# Shaping a minibinder for a DUF1579 protein

The starting design is a helical minibinder of 73 residues: DIFAKLGMPMAAIYRAFERTDDPEEALELARRMLLRVPSPSIRRELAEALVREAEERGFDTDELRAFVREILA

It sits against a DUF1579 domain-containing protein from Pseudomonadota: MAAERETIVLPLILMLATPPYAVPPGLAVMAGLEGCWRVDGQVQGKESPSIARGEWHLGRRYFTLHLRATGSDPYEAAITYGAGEKPRAIGSMFSDTFGGLYEPSLGLGELEQDGFVQRYRFPDATYVNRFGRSGTGWRWTITEETKDKPPSVFADYRLRPASCRGMTFDY

Backbone model:
Amino acid sequence: MAAERETIVLPLILMLATPPYAVPPGLAVMAGLEGCWRVDGQVQGKESPSIARGEWHLGRRYFTLHLRATGSDPYEAAITYGAGEKPRAIGSMFSDTFGGLYEPSLGLGELEQDGFVQRYRFPDATYVNRFGRSGTGWRWTITEETKDKPPSVFADYRLRPASCRGMTFDY
Amino acid sequence: DIFAKLGMPMAAIYRAFERTDDPEEALELARRMLLRVPSPSIRRELAEALVREAEERGFDTDELRAFVREILA
Repeated sequence: MAAERETIVLPLILMLATPPYAVPPGLAVMAGLEGCWRVDGQVQGKESPSIARGEWHLGRRYFTLHLRATGSDPYEAAITYGAGEKPRAIGSMFSDTFGGLYEPSLGLGELEQDGFVQRYRFPDATYVNRFGRSGTGWRWTITEETKDKPPSVFADYRLRPASCRGMTFDY
Repeated sequence: DIFAKLGMPMAAIYRAFERTDDPEEALELARRMLLRVPSPSIRRELAEALVREAEERGFDTDELRAFVREILA
């Protein structure tokens, strides 16, 4: 009969805790997105109610925002942010439930006065994702830019603080 | 409107589909989009939109329609 020889010191190792890594200056803004959110969303002017969650990963070197639509049309996105080379620069990887070899999309952007921006360049459109603080929450807009037309709003999300209880995301 | 049900990267592929003047490229983009849609109801809606768009532009839709029948079967 094999004895359970599990030398589990994981809790003790965690309690001896390596100090948290310093948050890169470009990612400091992400602290305001940490936690869970209820989202009043509109995509192309149609309601898309959602939940969202922001979390630090890998010693606060990366931050991930998850969005999950809670209405009748399934959709989920995960965006991972990392600091760029310049002090105010932010890069990201946008992934969603449509998948594919050309997803996730790589974004580049920077800090703004009340938030940050990410630009995702595709051959026939650029999507500008702008996050701005709004009251106790955030406004997240996605603006579509094409050569032939004025910019238009692709998505408009308003994030309000919420409990994480009962929120589930497909990691 | 199907476009409202697409995520950002898929919407970008849809814009490429709308802009191309090459029917072979249009077919390839349509196949790429349809193969990536996990929801059967959204896939059906997208297929209908793509065929309609190709018809309105005067493309030969025979191969697209055949592919659509195959994936919606």

Below, target residues are always labelled as such; all others belong to the binder. The first helix sets Met8, Pro9, Ala11 and Ala12 against an aromatic surface formed by target Phe94, Tyr120, Phe122, Tyr127 and Phe154. Leu6, Met10, Val37 and Pro38 gather around target Phe98, while Lys5, Arg15 and Arg19 form salt bridges.

All structures and binding changes here come from computation, and none has been checked by experiment. Each step applies swaps to the best design so far, called the reference.

## Step 1

What does p.Pro9Tyr/p.Arg36Trp do?

Result: Predicted affinity falls sharply. Pro9 lay against target Phe94 and Phe122, and Arg36 against target Tyr102, but the variant has no reliable placement. Either bulky ring might crowd the interface.

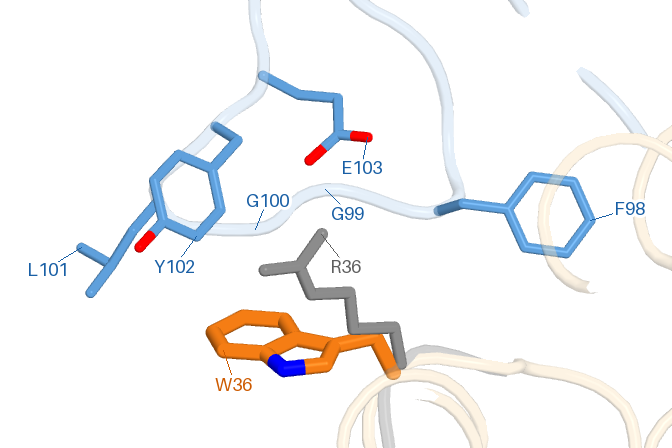
p.Arg36Trp overlaid on the reference pose near target Phe98 and Tyr102, with the old side chain gray, the new orange and target residues blue. The close-ups each come from a single predicted structure, whose polar contacts are dashed; the discussion ignores those that don't recur across predictions.

## Step 2

How does p.Ala4Gly/p.Pro9Ala/p.Arg19Val/p.Arg36Lys fare?

Result: It is expected to be a much weaker binder, and its pose is uncertain. Valine cannot reproduce Arg19's salt bridges to target Asp124 and Asp148, and shrinking residues 4 and 9 may sacrifice packing on target Lys46 and Phe94.

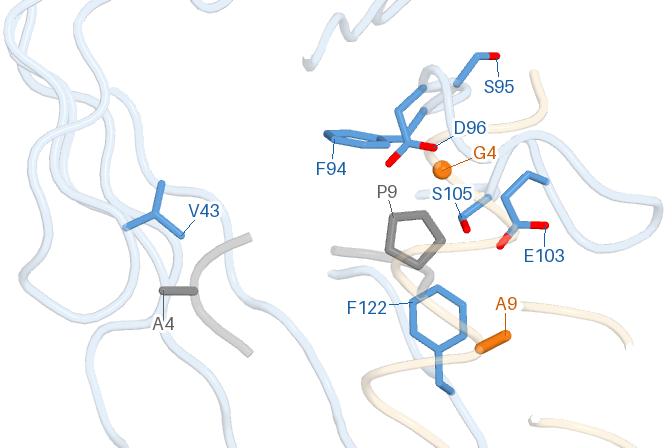
p.Pro9Ala/p.Ala4Gly on the reference pose, with target Val43, Phe94 and Phe122.

## Step 3

What follows from p.Leu6Asp/p.Met8Thr?

Result: The modelled interaction gets far weaker, with no dependable pose. Leu6 touched target Phe98, and Met8 reached target Phe94, Tyr120 and Tyr127. Short polar side chains probably cover these rings poorly.

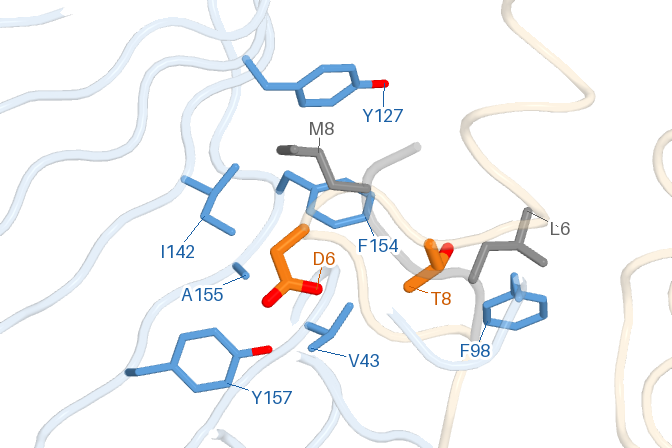
p.Met8Thr/p.Leu6Asp on the reference pose, with target Phe98, Tyr127 and Phe154.

## Step 4

How does p.Ala16Arg/p.Arg44Ala compare?

Result: Predicted affinity rises, and this becomes the reference. Ala16 only grazed target Asp124, whereas arginine reaches it and forms a salt bridge, although Pro9 loses target Phe122. The bridge is a plausible cause, but position 44, without steady target contact, could act indirectly.

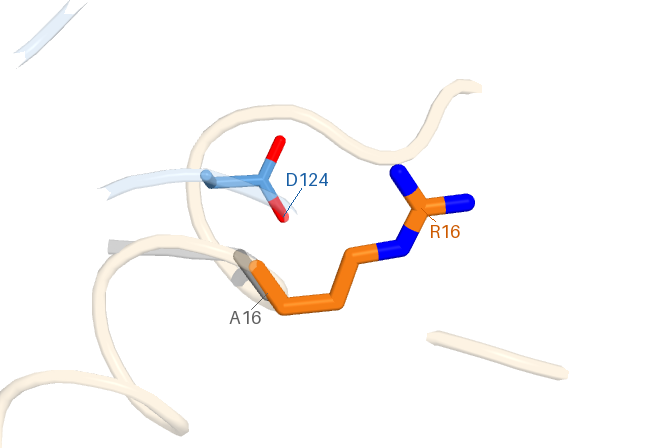
p.Ala16Arg beside target Asp124.

## Step 5

What happens with p.Lys5Gly/p.Arg19Gln?

Result: The modelled interaction gets weaker. Gly5 gives up lysine's contact with target Asp73, and Gln19 still touches target Asp124 but without a salt bridge. Positive charge seems useful near these acids.

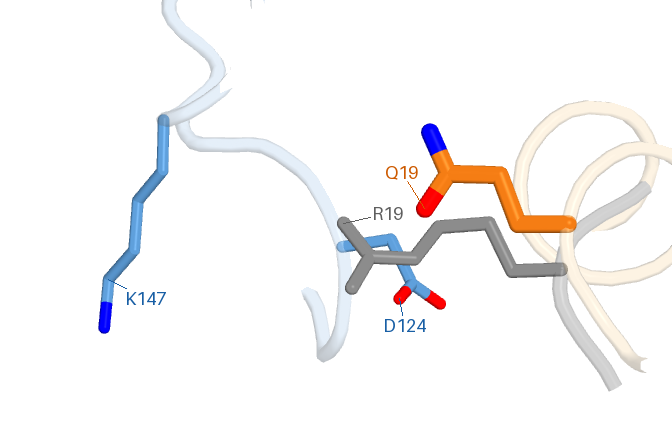
p.Arg19Gln with target Asp124 and Lys147.

## Step 6

Which way does p.Met10Ile/p.Arg16His move binding?

Result: Predicted affinity falls. Ile10 keeps methionine's contact with target Phe98, but the shorter, mostly neutral His16 loses the salt bridge to target Asp124, which may be the greater cost.

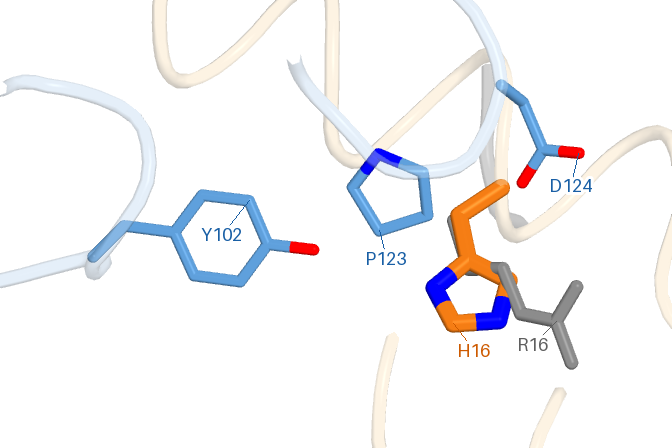
p.Arg16His with target Pro123 and Asp124.

## Step 7

What is the effect of p.Phe3Glu/p.Met10Val?

Result: A weaker binder is expected. Position 3 trades packing against target Gln44 for a backbone hydrogen bond, Val10 still meets target Phe98, and the first helix gains aromatic contacts. These changes do not clearly explain the decline.

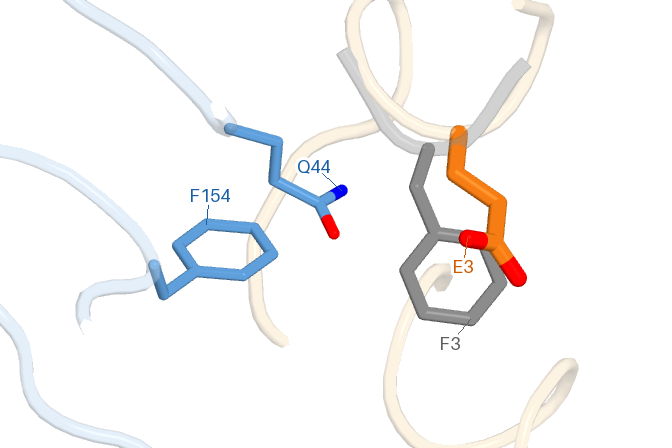
p.Phe3Glu with target Gln44 and Phe154.

## Step 8

How does p.Lys5Glu/p.Met8Leu/p.Ala11Val/p.Arg19Ile fare?

Result: Predicted affinity drops steeply, and the binder cannot be placed with confidence. Glu5 may repel target Asp73, and Ile19 cannot bridge to target Asp124. Branched side chains at 8 and 11 might also fit the aromatic surface badly.

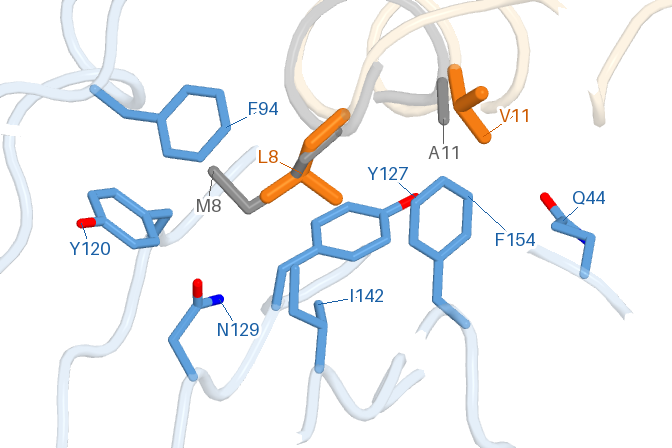
p.Met8Leu/p.Ala11Val with target Phe94, Tyr127 and Phe154.

## Step 9

What does p.Arg15Trp/p.Ile42Leu do?

Result: The modelled interaction gets much weaker, leaving the pose unresolved. Ile42 hardly reached target Pro74, so removing Arg15's salt bridge to target Glu144 is the likelier cause.

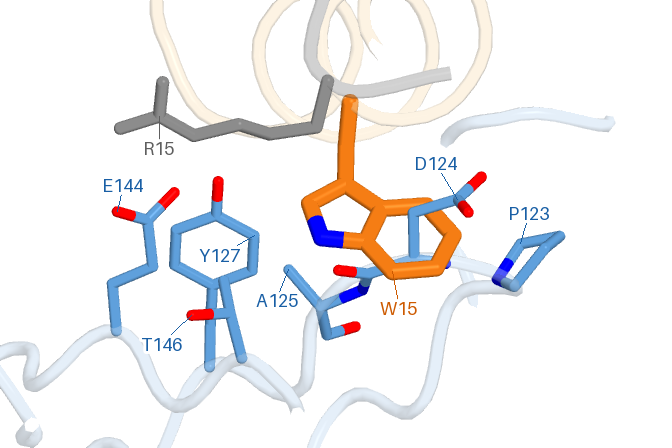
p.Arg15Trp on the reference pose, near target Tyr127 and Glu144.

## Step 10

What follows from p.Phe3Leu/p.Leu6Ala/p.Ala11Gly/p.Arg36Ile?

Result: This is expected to be a far weaker binder, and no trustworthy pose emerges. The original residues rested on target Gln44, Phe98, Phe154 and Gly100, respectively. Trimming them probably removes packing, and glycine may loosen the first helix.

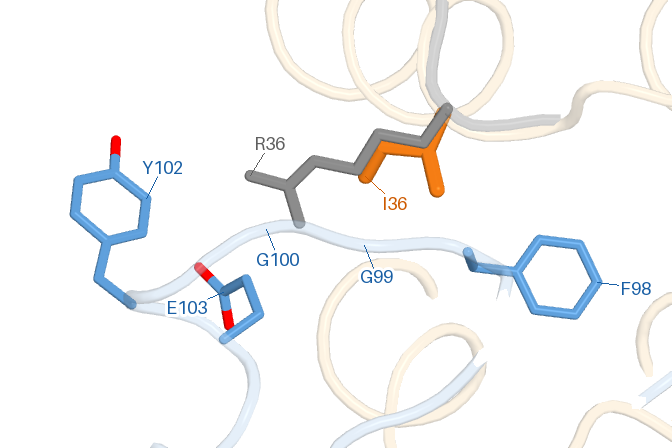
p.Arg36Ile on the reference pose, near target Gly100 and Tyr102.

## Step 11

What happens with p.Phe3Glu/p.Ala4Ser/p.Pro9Met/p.Val68Ile?

Result: The modelled interaction gets stronger, and all four swaps carry forward. Pro9 touched target Phe94 and Asp96; flexible Met9 spans target Phe94, Tyr102, Pro104, Ser105 and Phe122, plausibly filling space that a rigid tyrosine could not. Glu3 adds a hydrogen bond to target Gln44, Ser4 stays against target Lys46, and position 68 remains off the interface. Glu3 also appeared in step 7, a reminder that no swap is tested alone.

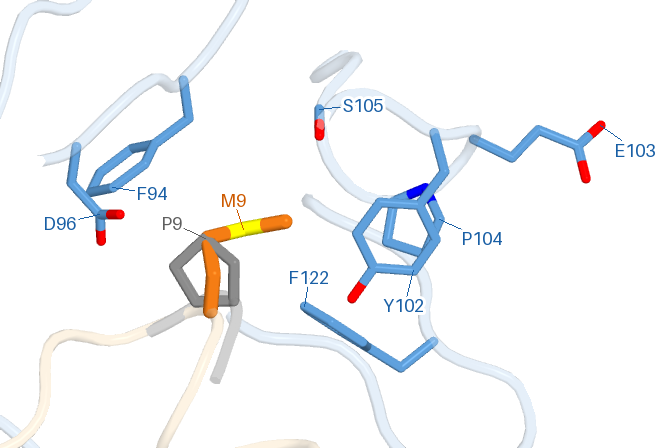
p.Pro9Met among target Phe94, Tyr102, Pro104, Ser105 and Phe122.

## Step 12

How does p.Lys5Phe/p.Arg15Ser compare?

Result: Predicted affinity falls a long way, with no reliable pose. Serine is uncharged and probably too short to replace Arg15's bonds to target Gln44 and Glu144, while Phe5 removes a positive charge beside target Asp73.

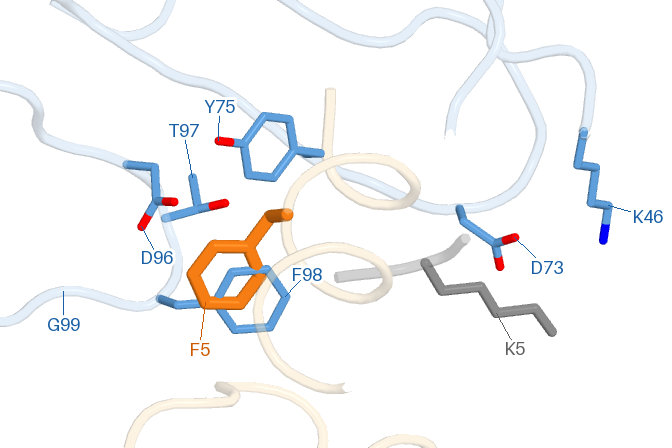
p.Lys5Phe on the reference pose, near target Lys46 and Asp73.

## Step 13

What is the effect of p.Met10Val/p.Ile42Phe?

Result: A much weaker binder is expected. Val10 retains target Phe98, and Phe42 presses on target Asp73 and Pro74, where isoleucine made little contact. However, the binder shifts, and Glu3 loses target Gln44. The larger ring may push it aside, though Val10 has now accompanied two declines.

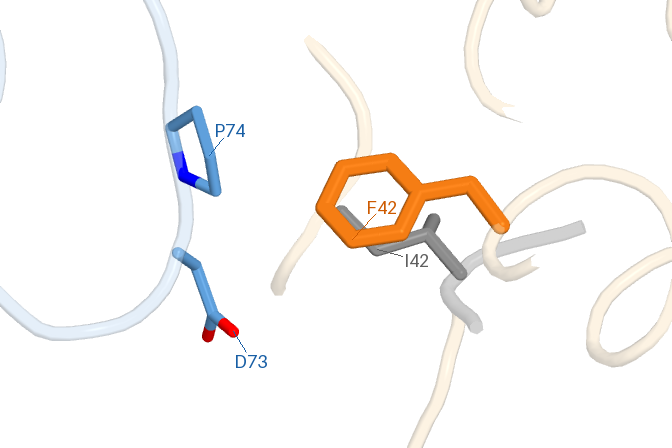
p.Ile42Phe with target Asp73 and Pro74.

## Step 14

Which way does p.Lys5Arg/p.Ile13Glu move binding?

Result: Predicted affinity rises, giving a new reference. Lys5 touched target Asp73 but sat near the like charge of target Lys46; Arg5 forms a salt bridge with that aspartate. Glu13 hydrogen-bonds to target Tyr102, which isoleucine only brushed, and Arg15 gains a hydrogen bond to target Tyr127. Either swap could be responsible.

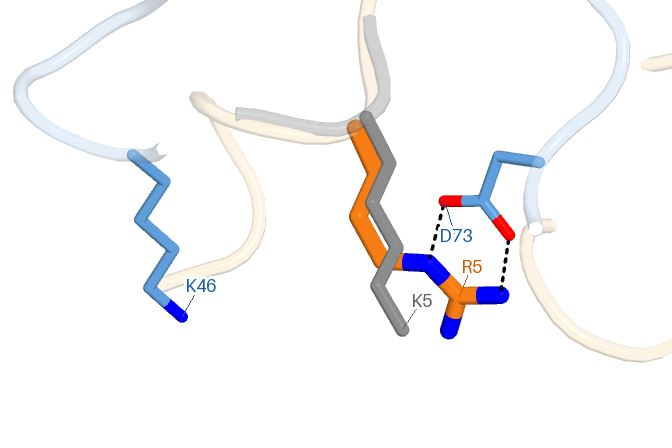
p.Lys5Arg with target Lys46 and Asp73.

## Step 15

What does p.Glu13His/p.Arg36Lys do?

Result: The modelled interaction weakens greatly. His13 lies against target Tyr102 without glutamate's hydrogen bond, while position 36 remains marginal. Hydrogen bonds to target Gln44 and Tyr127 also vanish, and these losses apparently outweigh a regained salt bridge from Arg16 to target Asp124.

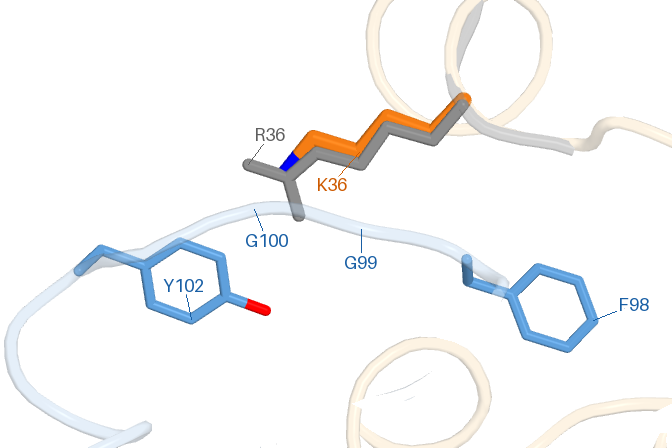
p.Arg36Lys with target Phe98 and Tyr102.

## Step 16

How does p.Leu6Phe/p.Arg19His fare?

Result: Predicted affinity falls sharply. Phe6 keeps leucine's contact with target Phe98, but His19 makes no lasting contact where arginine bridged target Asp124 and Glu144. That loss probably matters, as may the disturbed hydrogen bonds around target Gln44.

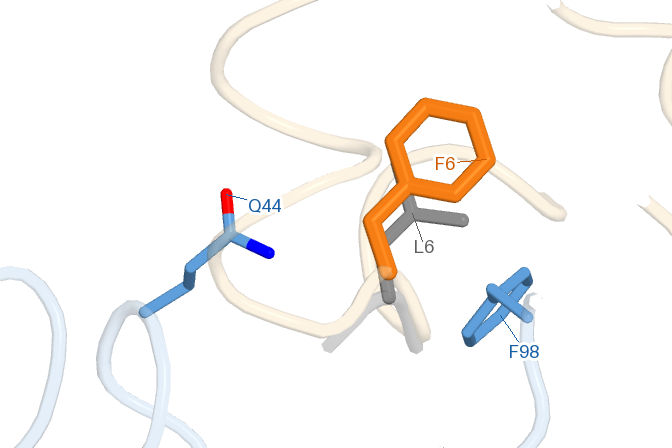
p.Leu6Phe with target Gln44 and Phe98.

## Step 17

What follows from p.Glu3Arg/p.Met8Gln/p.Met9Gly/p.Arg19Ala?

Result: The variant is expected to bind far more weakly. Gly9 loses nearly all of methionine's packing, and Ala19 loses arginine's salt bridges. Arg3 switches from target Gln44 to target Tyr127 and Glu144, and Gln8 hydrogen-bonds to target Asn129 while losing target Tyr120 and Ile142. The new polar bonds seem unable to compensate.

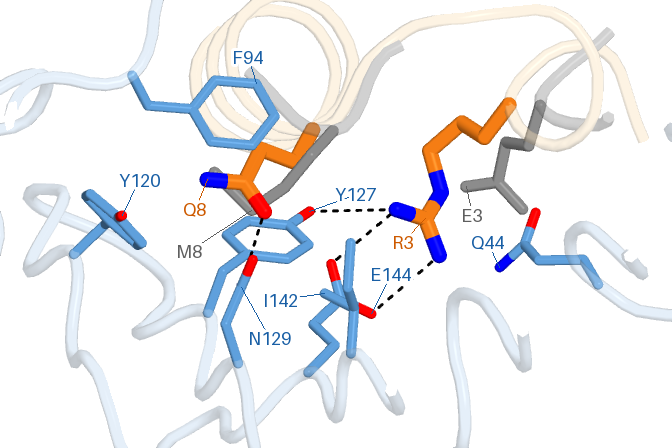
p.Met8Gln/p.Glu3Arg with target Gln44, Tyr127, Asn129 and Glu144.

## Step 18

What happens with p.Arg15Lys/p.Arg36Gln?

Result: The modelled interaction gets weaker. Lys15 keeps the salt bridge to target Glu144 but not the hydrogen bonds to target Gln44 and Tyr127, suggesting that arginine supplies more than charge. Gln36 gains a hydrogen bond to the backbone of target Gly99, while Arg5 loses its bridge to target Asp73.

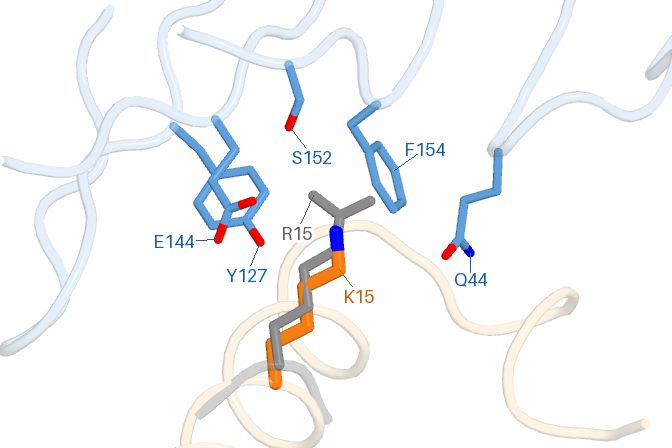
p.Arg15Lys with target Gln44, Tyr127 and Glu144.

## What the target wants

The best design overall, from step 14, is expected to be a much stronger binder than the start: DIESRLGMMMAAEYRRFERTDDPEEALELARRMLLRVPSPSIRAELAEALVREAEERGFDTDELRAFIREILA

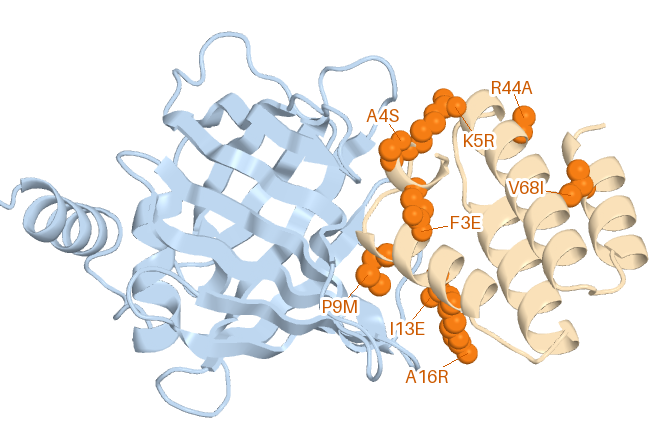
The final complex, with the target pale blue, the binder pale orange and side chains that differ from the start as orange spheres.

The predictions favor a flexible hydrophobic centre: Met8 and Met9 on the target's aromatic surface, small Ala11 and Ala12 alongside, and Leu6, Met10, Val37 and Pro38 around target Phe98.

Around it, they favor long polar side chains. Arg5 pairs with target Asp73, while Arg15, Arg16 and Arg19 cover the acidic patch of target Asp124 and Glu144. Glu3 and Glu13 hydrogen-bond to target Gln44 and Tyr102, respectively.

Because swaps always came in groups, each preference is an inference. With that caution, the predictions argue against shortening the central side chains or making them polar, adding bulky rings, and replacing the first helix's arginines, even with lysine at position 15.